Reading a minibinder's interface with an Urb2/Npa2 domain protein

The target is the nucleolar 27S pre-rRNA processing Urb2/Npa2 C-terminal domain-containing protein of Orbilia oligospora, possibly just one domain of it. Its site is a largely hydrophobic helical surface bordered by loops carrying arginine and tryptophan. All structures and binding effects here are predicted by computer, and none is an experimental result.

Target sequence: MASTDQIFIPTCGIMASILSGQRFRIKNRHGLVTATLEALMNLLFIPRVTGRKKSDTEIHPPWLANAKSWTVTKEAAVSYCRLLTMLCDPSTSSVRMNRKSDNLSSATVAARKAVEPHVPGILKRYINLNLSHHLTSDVRAALTPGLYAMFDVMQESTLRSLNMSLDNPGRVVFKALYEDWNKFGKWAD

Starting binder: MKLDKFEKAFFKKENHFIRLVFRPVMNLLDDLPDDDEEFRPFLSKKRRYLESLASRFFRSLSREFRR

This is the structural model for those sequences.
């Protein structure tokens, strides 16, 4: 039986292996890495059966819309969420291969600073997909730690610029996410 | 049958969905530097694994499309 989990979860695993063990090799490729994460994010959202927007057909072939095999699970969302946290909150082991004599805490700070300029694009895609597609409550809940990691890595000026770049419906979604993060995310692990 | 022939032609060459899923990751794998003796085998293995995944998923979709 075909399931998106059979392909999506192992694909996330490939990305995870790069972020955890090969991070040095992507230091000049953050734009491509984040674009890849945006493409994978698209697949977590379900096309609406009625009142479809054109973006639904861009994500899924029209003939697949009749198949009930396109099922997004909590496990797929958890696998994707780990990619966001690995990107935005890198472990000391993932950055340590570059330098043995240097301060490991400064290496993680540098890694987060290198990632920060690319994170707004990922969050903006999440916001826009929420406006045009459906996300089940289980998947939405599973993604929350990754959303928090993205908010954690962005400076306040970056968050302000992101908000200003959104249209009015996007700003409503952003405000809800920001308030949730500010209330719960800063203390959640 | 005609449906089987249609399914084979569609999935054989223009698997639009699989390209949307795998193309960004394949592009990333292709763009990463492959001149390192340790990294090149890593990339080759991951690329081959993705191709295997695509084949398995494609076969499963073809079966479901038939039903």
């Amino acid at each position: 039986m075909a399931s998106t989990d059979q392909i999506f979860i192992p694909t996330c695993g490939i990305m995870a292996s790069i972020l955890s063990g090969q991070r040095f090799r992507i230091k000049n490729r953050h734009g491509l890495v984040t674009a890849t994460l945006e493409a994978l994010m698209n697949l977590l959202f379900i096309p609406r059966v009625t009142g479809r927007k054109k973006s639904d057909t861009e994500i899924h072939p029209p003939w697949l819309a009749n198949a009930k095999s396109w099922t997004v699970t909590k496990e797929a969302a958890v696998s994707y969420c780990r990619l966001l946290t690995m990107l935005c909150d890198p472990s000391t082991s993932s950055v340590r291969m570059n330098r043995k004599s240097d301060n490991l805490s400064s290496a993680t700070v540098a890694a987060r600073k290198a990632v920060e300029p690319h994170v707004p694009g990922i969050l903006k895609r999440y916001i826009n997909l929420n406006l045009s597609h459906h996300l089940t409550s289980d998947v939405r809940a599973a993604l929350t730690p990754g959303l928090y990691a993205m908010f954690d890595v962005m400076q306040e000026s970056t968050l302000r610029s992101l908000n200003m770049s959104l249209d009015n419906p996007g700003r409503v979604v952003f405000k809800a996410l920001y308030e949730d993060w500010n209330k719960f995310g800063k203390w959640a692990d | 049958m005609k449906l089987d022939k249609f399914e084979k032609a569609f999935f054989k060459k223009e698997n639009h969905f699989i390209r949307l899923v795998f193309r960004p990751v394949m592009n990333l794998l292709d763009d990463l530097p492959d001149d390192d003796e340790e990294f090149r085998p890593f990339l080759s293995k991951k690329r081959r694994y993705l191709e295997s995944l695509a084949s398995r998923f494609f076969r499963s979709l073809s079966r479901e499309f038939r039903r």

The binder has 67 residues and lays two helices, joined by a loop, against the site. Each design makes one or two swaps in the parent, meaning the best binder so far, and is compared with it.

Honestly, the p.Leu50Gln mutant looks like a big step backward in the prediction. Leu50, in the binder's second helix, rests against target Ile14, whereas the glutamine design finds no reliable placement. A polar amide is probably a poor partner for that greasy side chain.

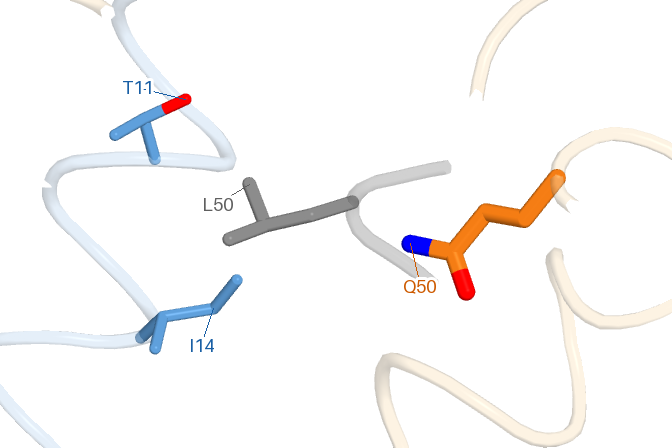
The p.Leu50Gln variant laid onto the parent's pose near target Thr11 and Ile14, with the old side chain gray, the new one orange and target residues blue. Here and below, any dashes link polar atoms that lie close in one sampled model; only those that persist from model to model count as bonds in the text.

Under p.Glu14Asn, predicted affinity goes up. Glu14, in the first helix, has no lasting target contact, but Asn14 lies against target Trp63. Binder Val25 also picks up target Ile14, and binder Leu61 meets target Trp63. A shorter, uncharged side chain may sit more comfortably by the indole ring. This design becomes the parent.

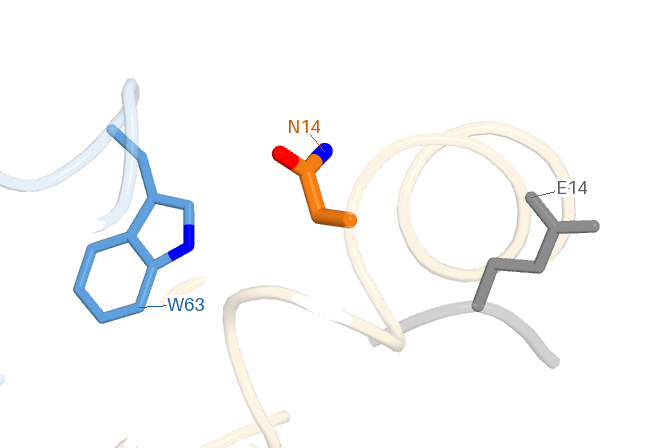
The p.Glu14Asn swap beside target Trp63, with the old binder laid onto the new pose.

If you make p.Pro24Ala in this binder, modelled binding goes up. Pro24, in the first helix, touches target Ala39, while Ala24 sits against target Thr36 and hydrogen-bonds to it through the backbone. Alanine restores the backbone NH that proline lacks, which plausibly steadies the helix. The pose shifts, bringing binder Leu3 to target Trp70 and binder Glu7 to target Asn66. Binder Asn14 leaves target Trp63 and now hydrogen-bonds to target Thr4 and the Trp70 backbone. The parent carries both swaps from here.

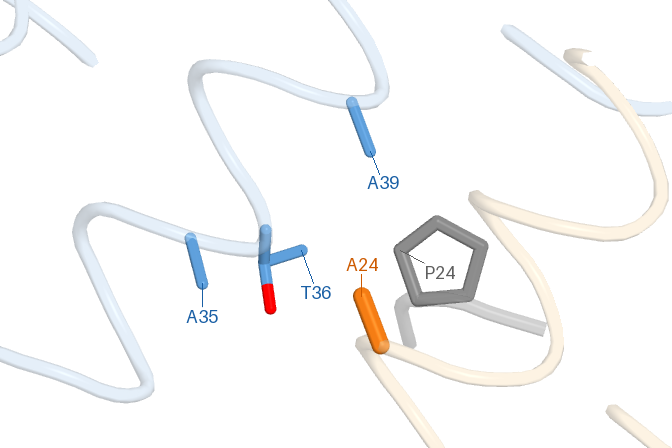
The p.Pro24Ala swap near target Ala35, Thr36 and Ala39.

When p.Phe6Tyr and p.Leu50Glu enter the parent together, predicted binding declines steeply. Binder Phe6 normally meets target Trp63, and binder Leu50 meets target Ile14, but this design has no dependable pose. A charge at position 50 is the natural suspect given the glutamine result, although the tyrosine's share is unknown.

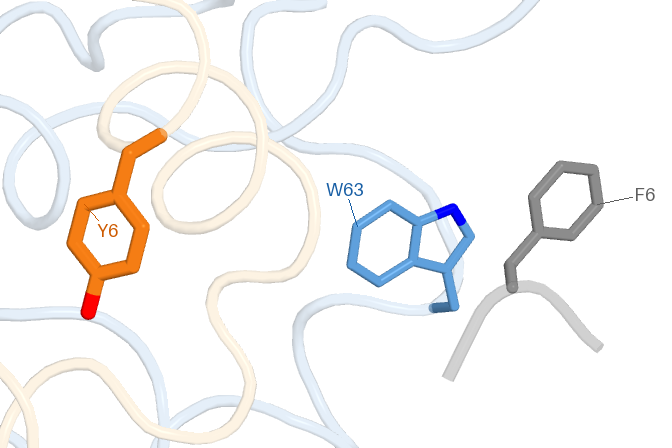
The p.Phe6Tyr swap near target Trp63, with the variant laid onto the parent's pose.

The p.Asp31Ser mutant looks like a wash computationally. Asp31, at the end of the first helix, makes a salt bridge and a backbone hydrogen bond with target Arg29 and touches target Leu32. Serine keeps only the backbone bond and adds its own hydrogen bond to that arginine, so the charge seems dispensable. The parent stays.

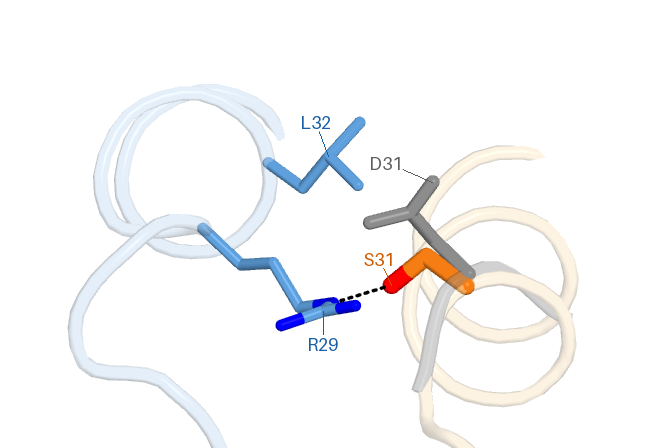
The p.Asp31Ser swap beside target Arg29 and Leu32.

Under p.Val25Ala with p.Glu64Arg, expected affinity holds steady. Val25, in the first helix, only grazes target Thr11, Ile14 and Thr36, and alanine still brushes both threonines. Glu64, late in the second helix, hydrogen-bonds to the backbone of target Met1 and Ala2; arginine instead leans on target Met1 and Trp70. Neither original side chain appears essential, though their effects could cancel. Neither swap is kept.

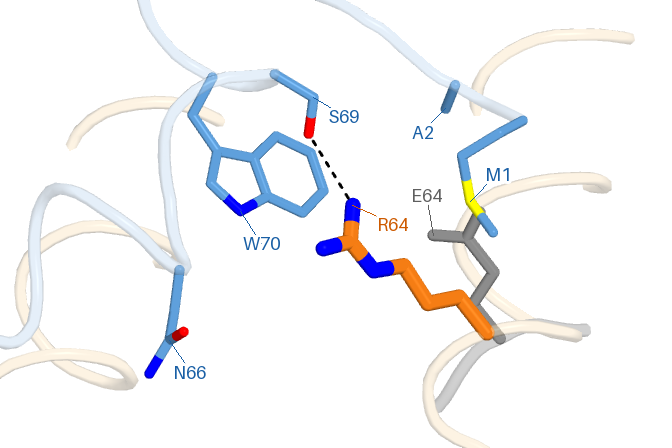
The p.Glu64Arg swap among target Met1, Ala2, Asn66, Ser69 and Trp70.

Make p.Val25Trp, and predicted binding drops sharply. The valine's light contacts give way to a complex with no trustworthy arrangement. Since alanine is tolerated here, the likely problem is too little room for an indole. A light contact need not mean an empty pocket.

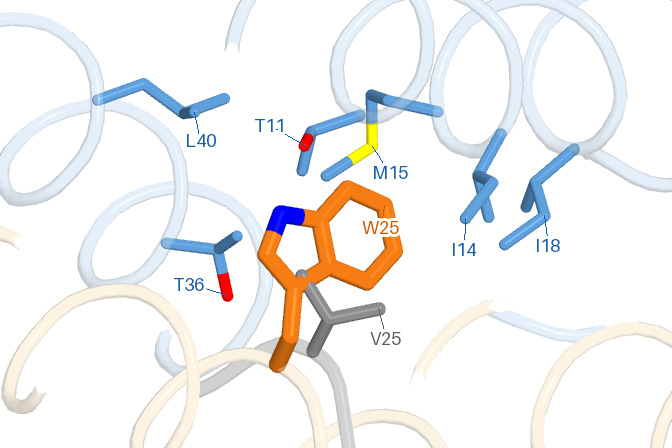
The p.Val25Trp swap amid target Thr11, Ile14, Met15, Ile18, Thr36 and Leu40.

When p.Leu61Asn is introduced, computed binding declines heavily. Leu61, in the second helix, covers target Ala2, while asparagine holds no steady contact. Binder Leu3, Glu7 and Phe10 also lose their packing against target Trp70, Asn66 and Ala67, respectively. The leucine may help brace this whole end of the interface.

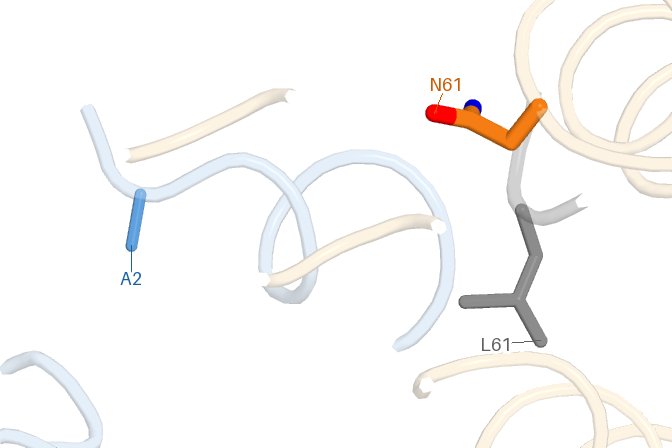
The p.Leu61Asn swap near target Ala2.

The double mutant p.Leu28Tyr with p.Asp31Tyr looks like a major predicted setback. Leu28, in the first helix, nestles among target Met15, Leu32 and Val33, while binder Asp31 pairs with target Arg29. With both tyrosines, no convincing pose emerges. Crowding of the leucine's hydrophobic niche is plausible, but either swap could be responsible.

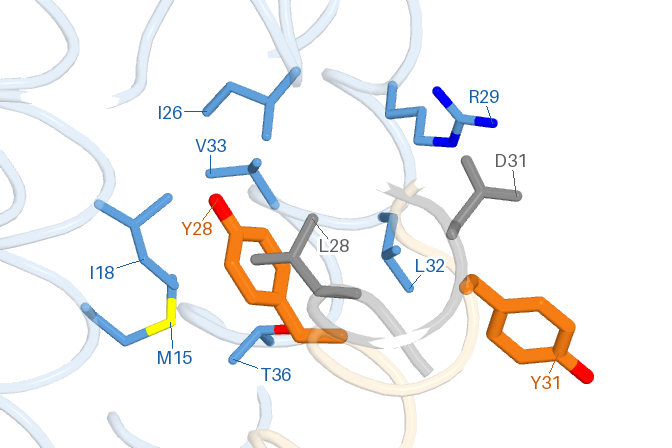
The p.Leu28Tyr and p.Asp31Tyr swaps near target Met15, Ile18, Ile26, Arg29, Leu32, Val33 and Thr36.

Under p.Val21Ile, modelled affinity goes far down. Val21, in the first helix, fits against target Thr11, Ala39 and Leu40, whereas isoleucine meets target Leu43 instead. The binder shifts and gives up its Leu3 and Glu7 contacts with target Trp70 and Asn66. Even one extra carbon seems too much for this spot.

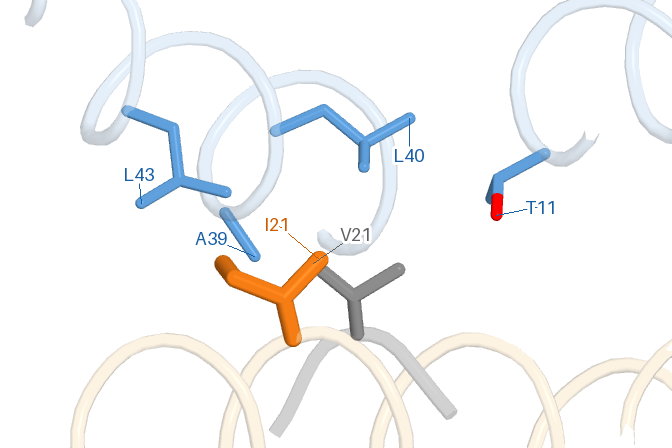
The p.Val21Ile swap near target Thr11, Ala39, Leu40 and Leu43.

If you make p.Val25His, expected binding falls a long way. Histidine presses on target Ile14, which valine only skims, but the binder moves and again loses its hold on target Trp70 and Asn66 through Leu3 and Glu7. Together with alanine and tryptophan, this suggests a size limit at position 25.

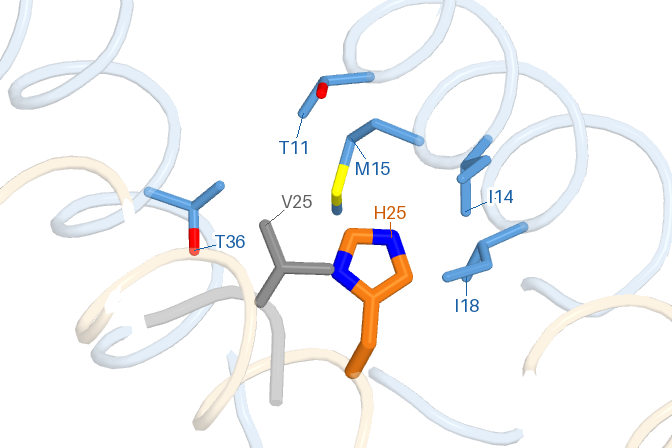
The p.Val25His swap near target Thr11, Ile14, Met15, Ile18 and Thr36.

With p.Phe10Tyr and p.Phe17Ser introduced into the first helix, predicted binding holds steady. Binder Phe10 lies among target Pro47, Trp63, Ala67, Trp70 and Thr71, and tyrosine keeps all but Trp63 and Ala67. Binder Phe17 touches target Asn42 and Leu43, and serine retains the leucine. Position 17 apparently needs no ring, at least in this pairing. The parent is unchanged.

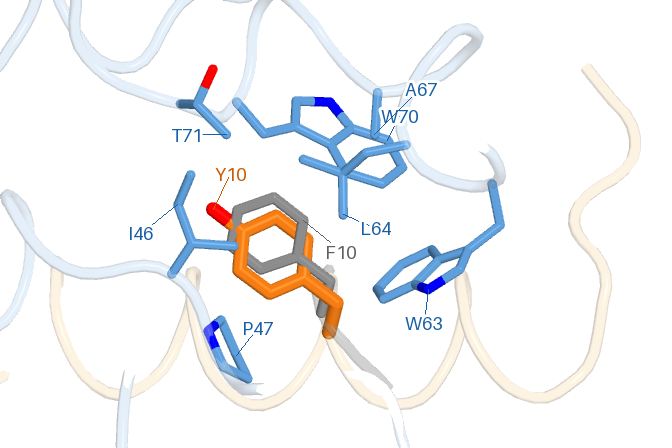
The p.Phe10Tyr swap among target Ile46, Pro47, Trp63, Leu64, Ala67, Trp70 and Thr71.

Frankly, p.Asn14Ser with p.Ala24Ile looks like a long step backward in the model. Ser14 forfeits the asparagine's hydrogen bonds to target Thr4 and Trp70 and only brushes target Trp63. Ile24 spreads across target Thr36, Ala39 and Leu40, but lacks alanine's backbone bond, and the pose shifts. Lost polar contacts, added bulk or both could explain the result.

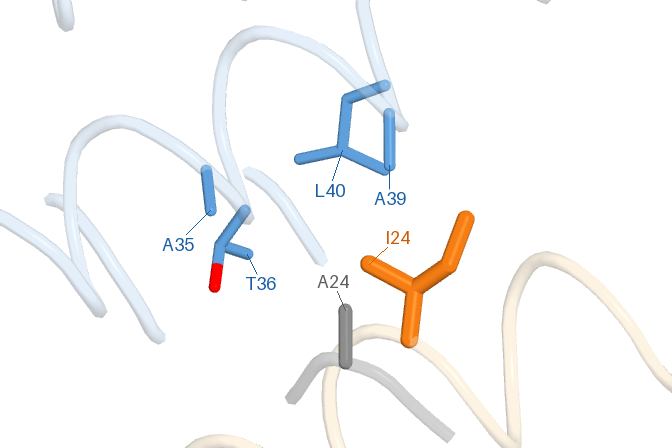
The p.Ala24Ile swap near target Ala35, Thr36, Ala39 and Leu40.

Under p.Phe42Tyr with p.Glu64Asp, computed affinity is about level. Phe42, in the second helix, rests on target Ser17, Ile18 and Gln22; tyrosine keeps Gln22 and hydrogen-bonds to Ser17 but loses Ile18. Binder Asp64 still touches target Met1, though it bonds only to the target Ala2 backbone. The new hydrogen bond may merely offset lost contacts, and neither swap is kept.

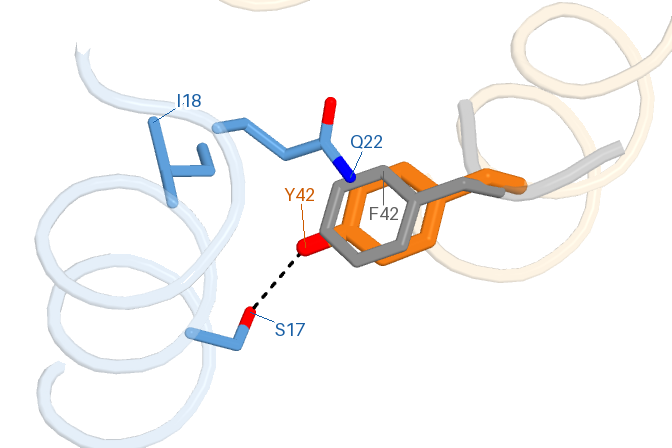
The p.Phe42Tyr swap beside target Ser17, Ile18 and Gln22.

Make p.Glu64Gln alone, and predicted binding stays put. The glutamate's hydrogen bonds to the target's N-terminal backbone disappear, leaving glutamine in glancing contact with target Ala2. As with arginine and aspartate, charge here seems to matter little. The parent stands.

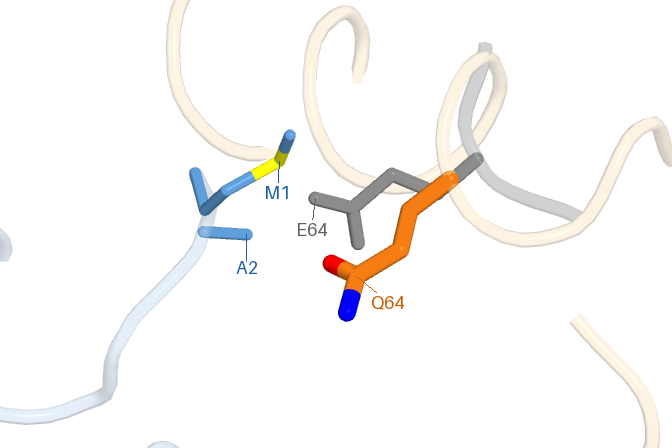
The p.Glu64Gln swap near target Met1 and Ala2.

When p.Leu53Ile goes into the second helix, modelled binding holds steady. Both side chains sit on target Pro10, so this contact appears to accept either branching pattern. The parent keeps its leucine.

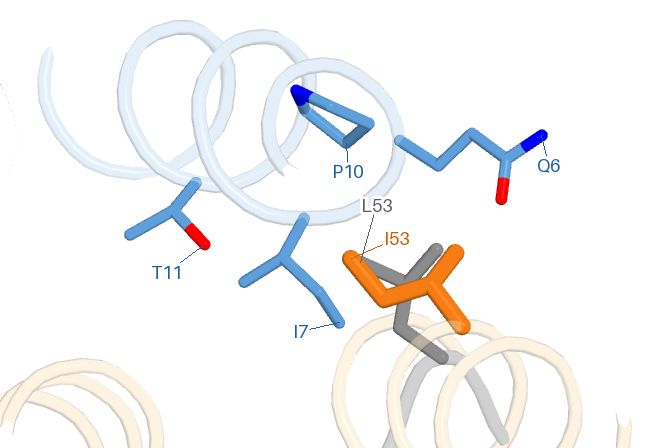
The p.Leu53Ile swap near target Gln6, Ile7, Pro10 and Thr11.

The p.Phe17Leu and p.Phe57Tyr double mutant looks like an improvement in the prediction. Binder Leu17 keeps the phenylalanine's partners, target Asn42 and Leu43, and Tyr57, in the second helix, likewise stays on target Ala2 and Ile7. Elsewhere, binder Phe6 gains target Val49, binder Glu7 bonds to the target Asn66 backbone, and binder Phe10 trades target Ala67 for Leu64. These modest adjustments do not clearly explain the gain, and neither swap can be credited alone. Both are carried forward.

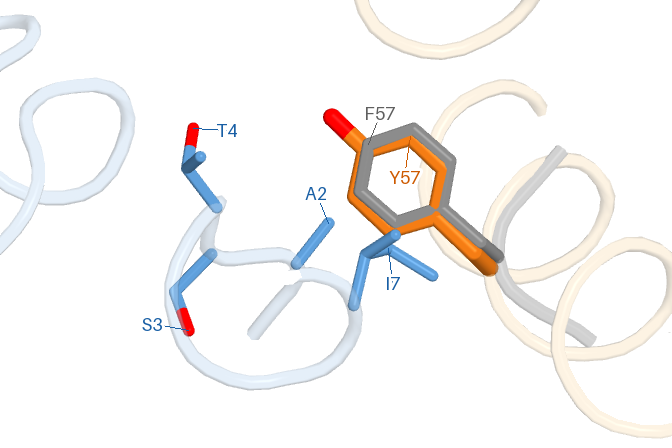
The p.Phe57Tyr swap near target Ala2, Ser3, Thr4 and Ile7.

That design is the overall best, combining p.Glu14Asn, p.Phe17Leu, p.Pro24Ala and p.Phe57Tyr. It is predicted to bind far better than the starting binder, with a confidently modelled interface.

Final binder: MKLDKFEKAFFKKNNHLIRLVFRAVMNLLDDLPDDDEEFRPFLSKKRRYLESLASRYFRSLSREFRR

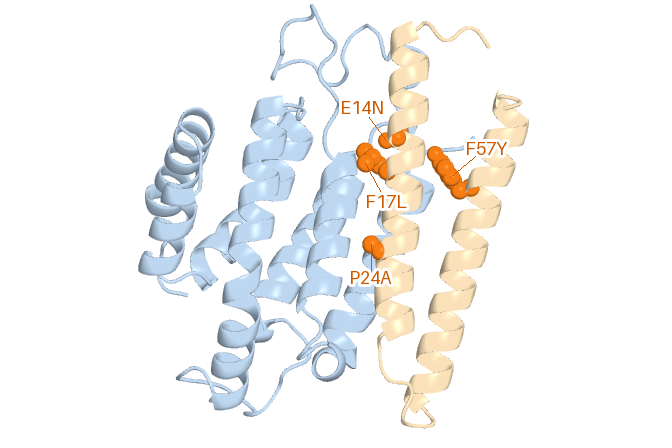
The whole final complex, with the target pale blue, the binder pale orange and side chains that differ from the start as orange spheres.

For this target, the predictions favor a close-fitting hydrophobic face. In the binder's first helix, that means valine at 21, alanine at 24 against target Thr36, and a small residue at 25. Leu28 occupies the niche by target Met15, Leu32 and Val33, and an aromatic at 10 meets the region around target Trp70. In the second helix, leucines at 50 and 61 cover target Ile14 and Ala2, while leucine or isoleucine at 53 suits target Pro10. Leu17 and Tyr57 are favored as a pair.

Among the binder's polar positions, the predictions prefer asparagine to glutamate at 14, accept aspartate or serine at 31 beside target Arg29, and leave 64 flexible. They argue against polar replacements at 50 and 61, proline at 24, and extra bulk at 21 or 25, with a less certain warning against enlarging 24 or 28.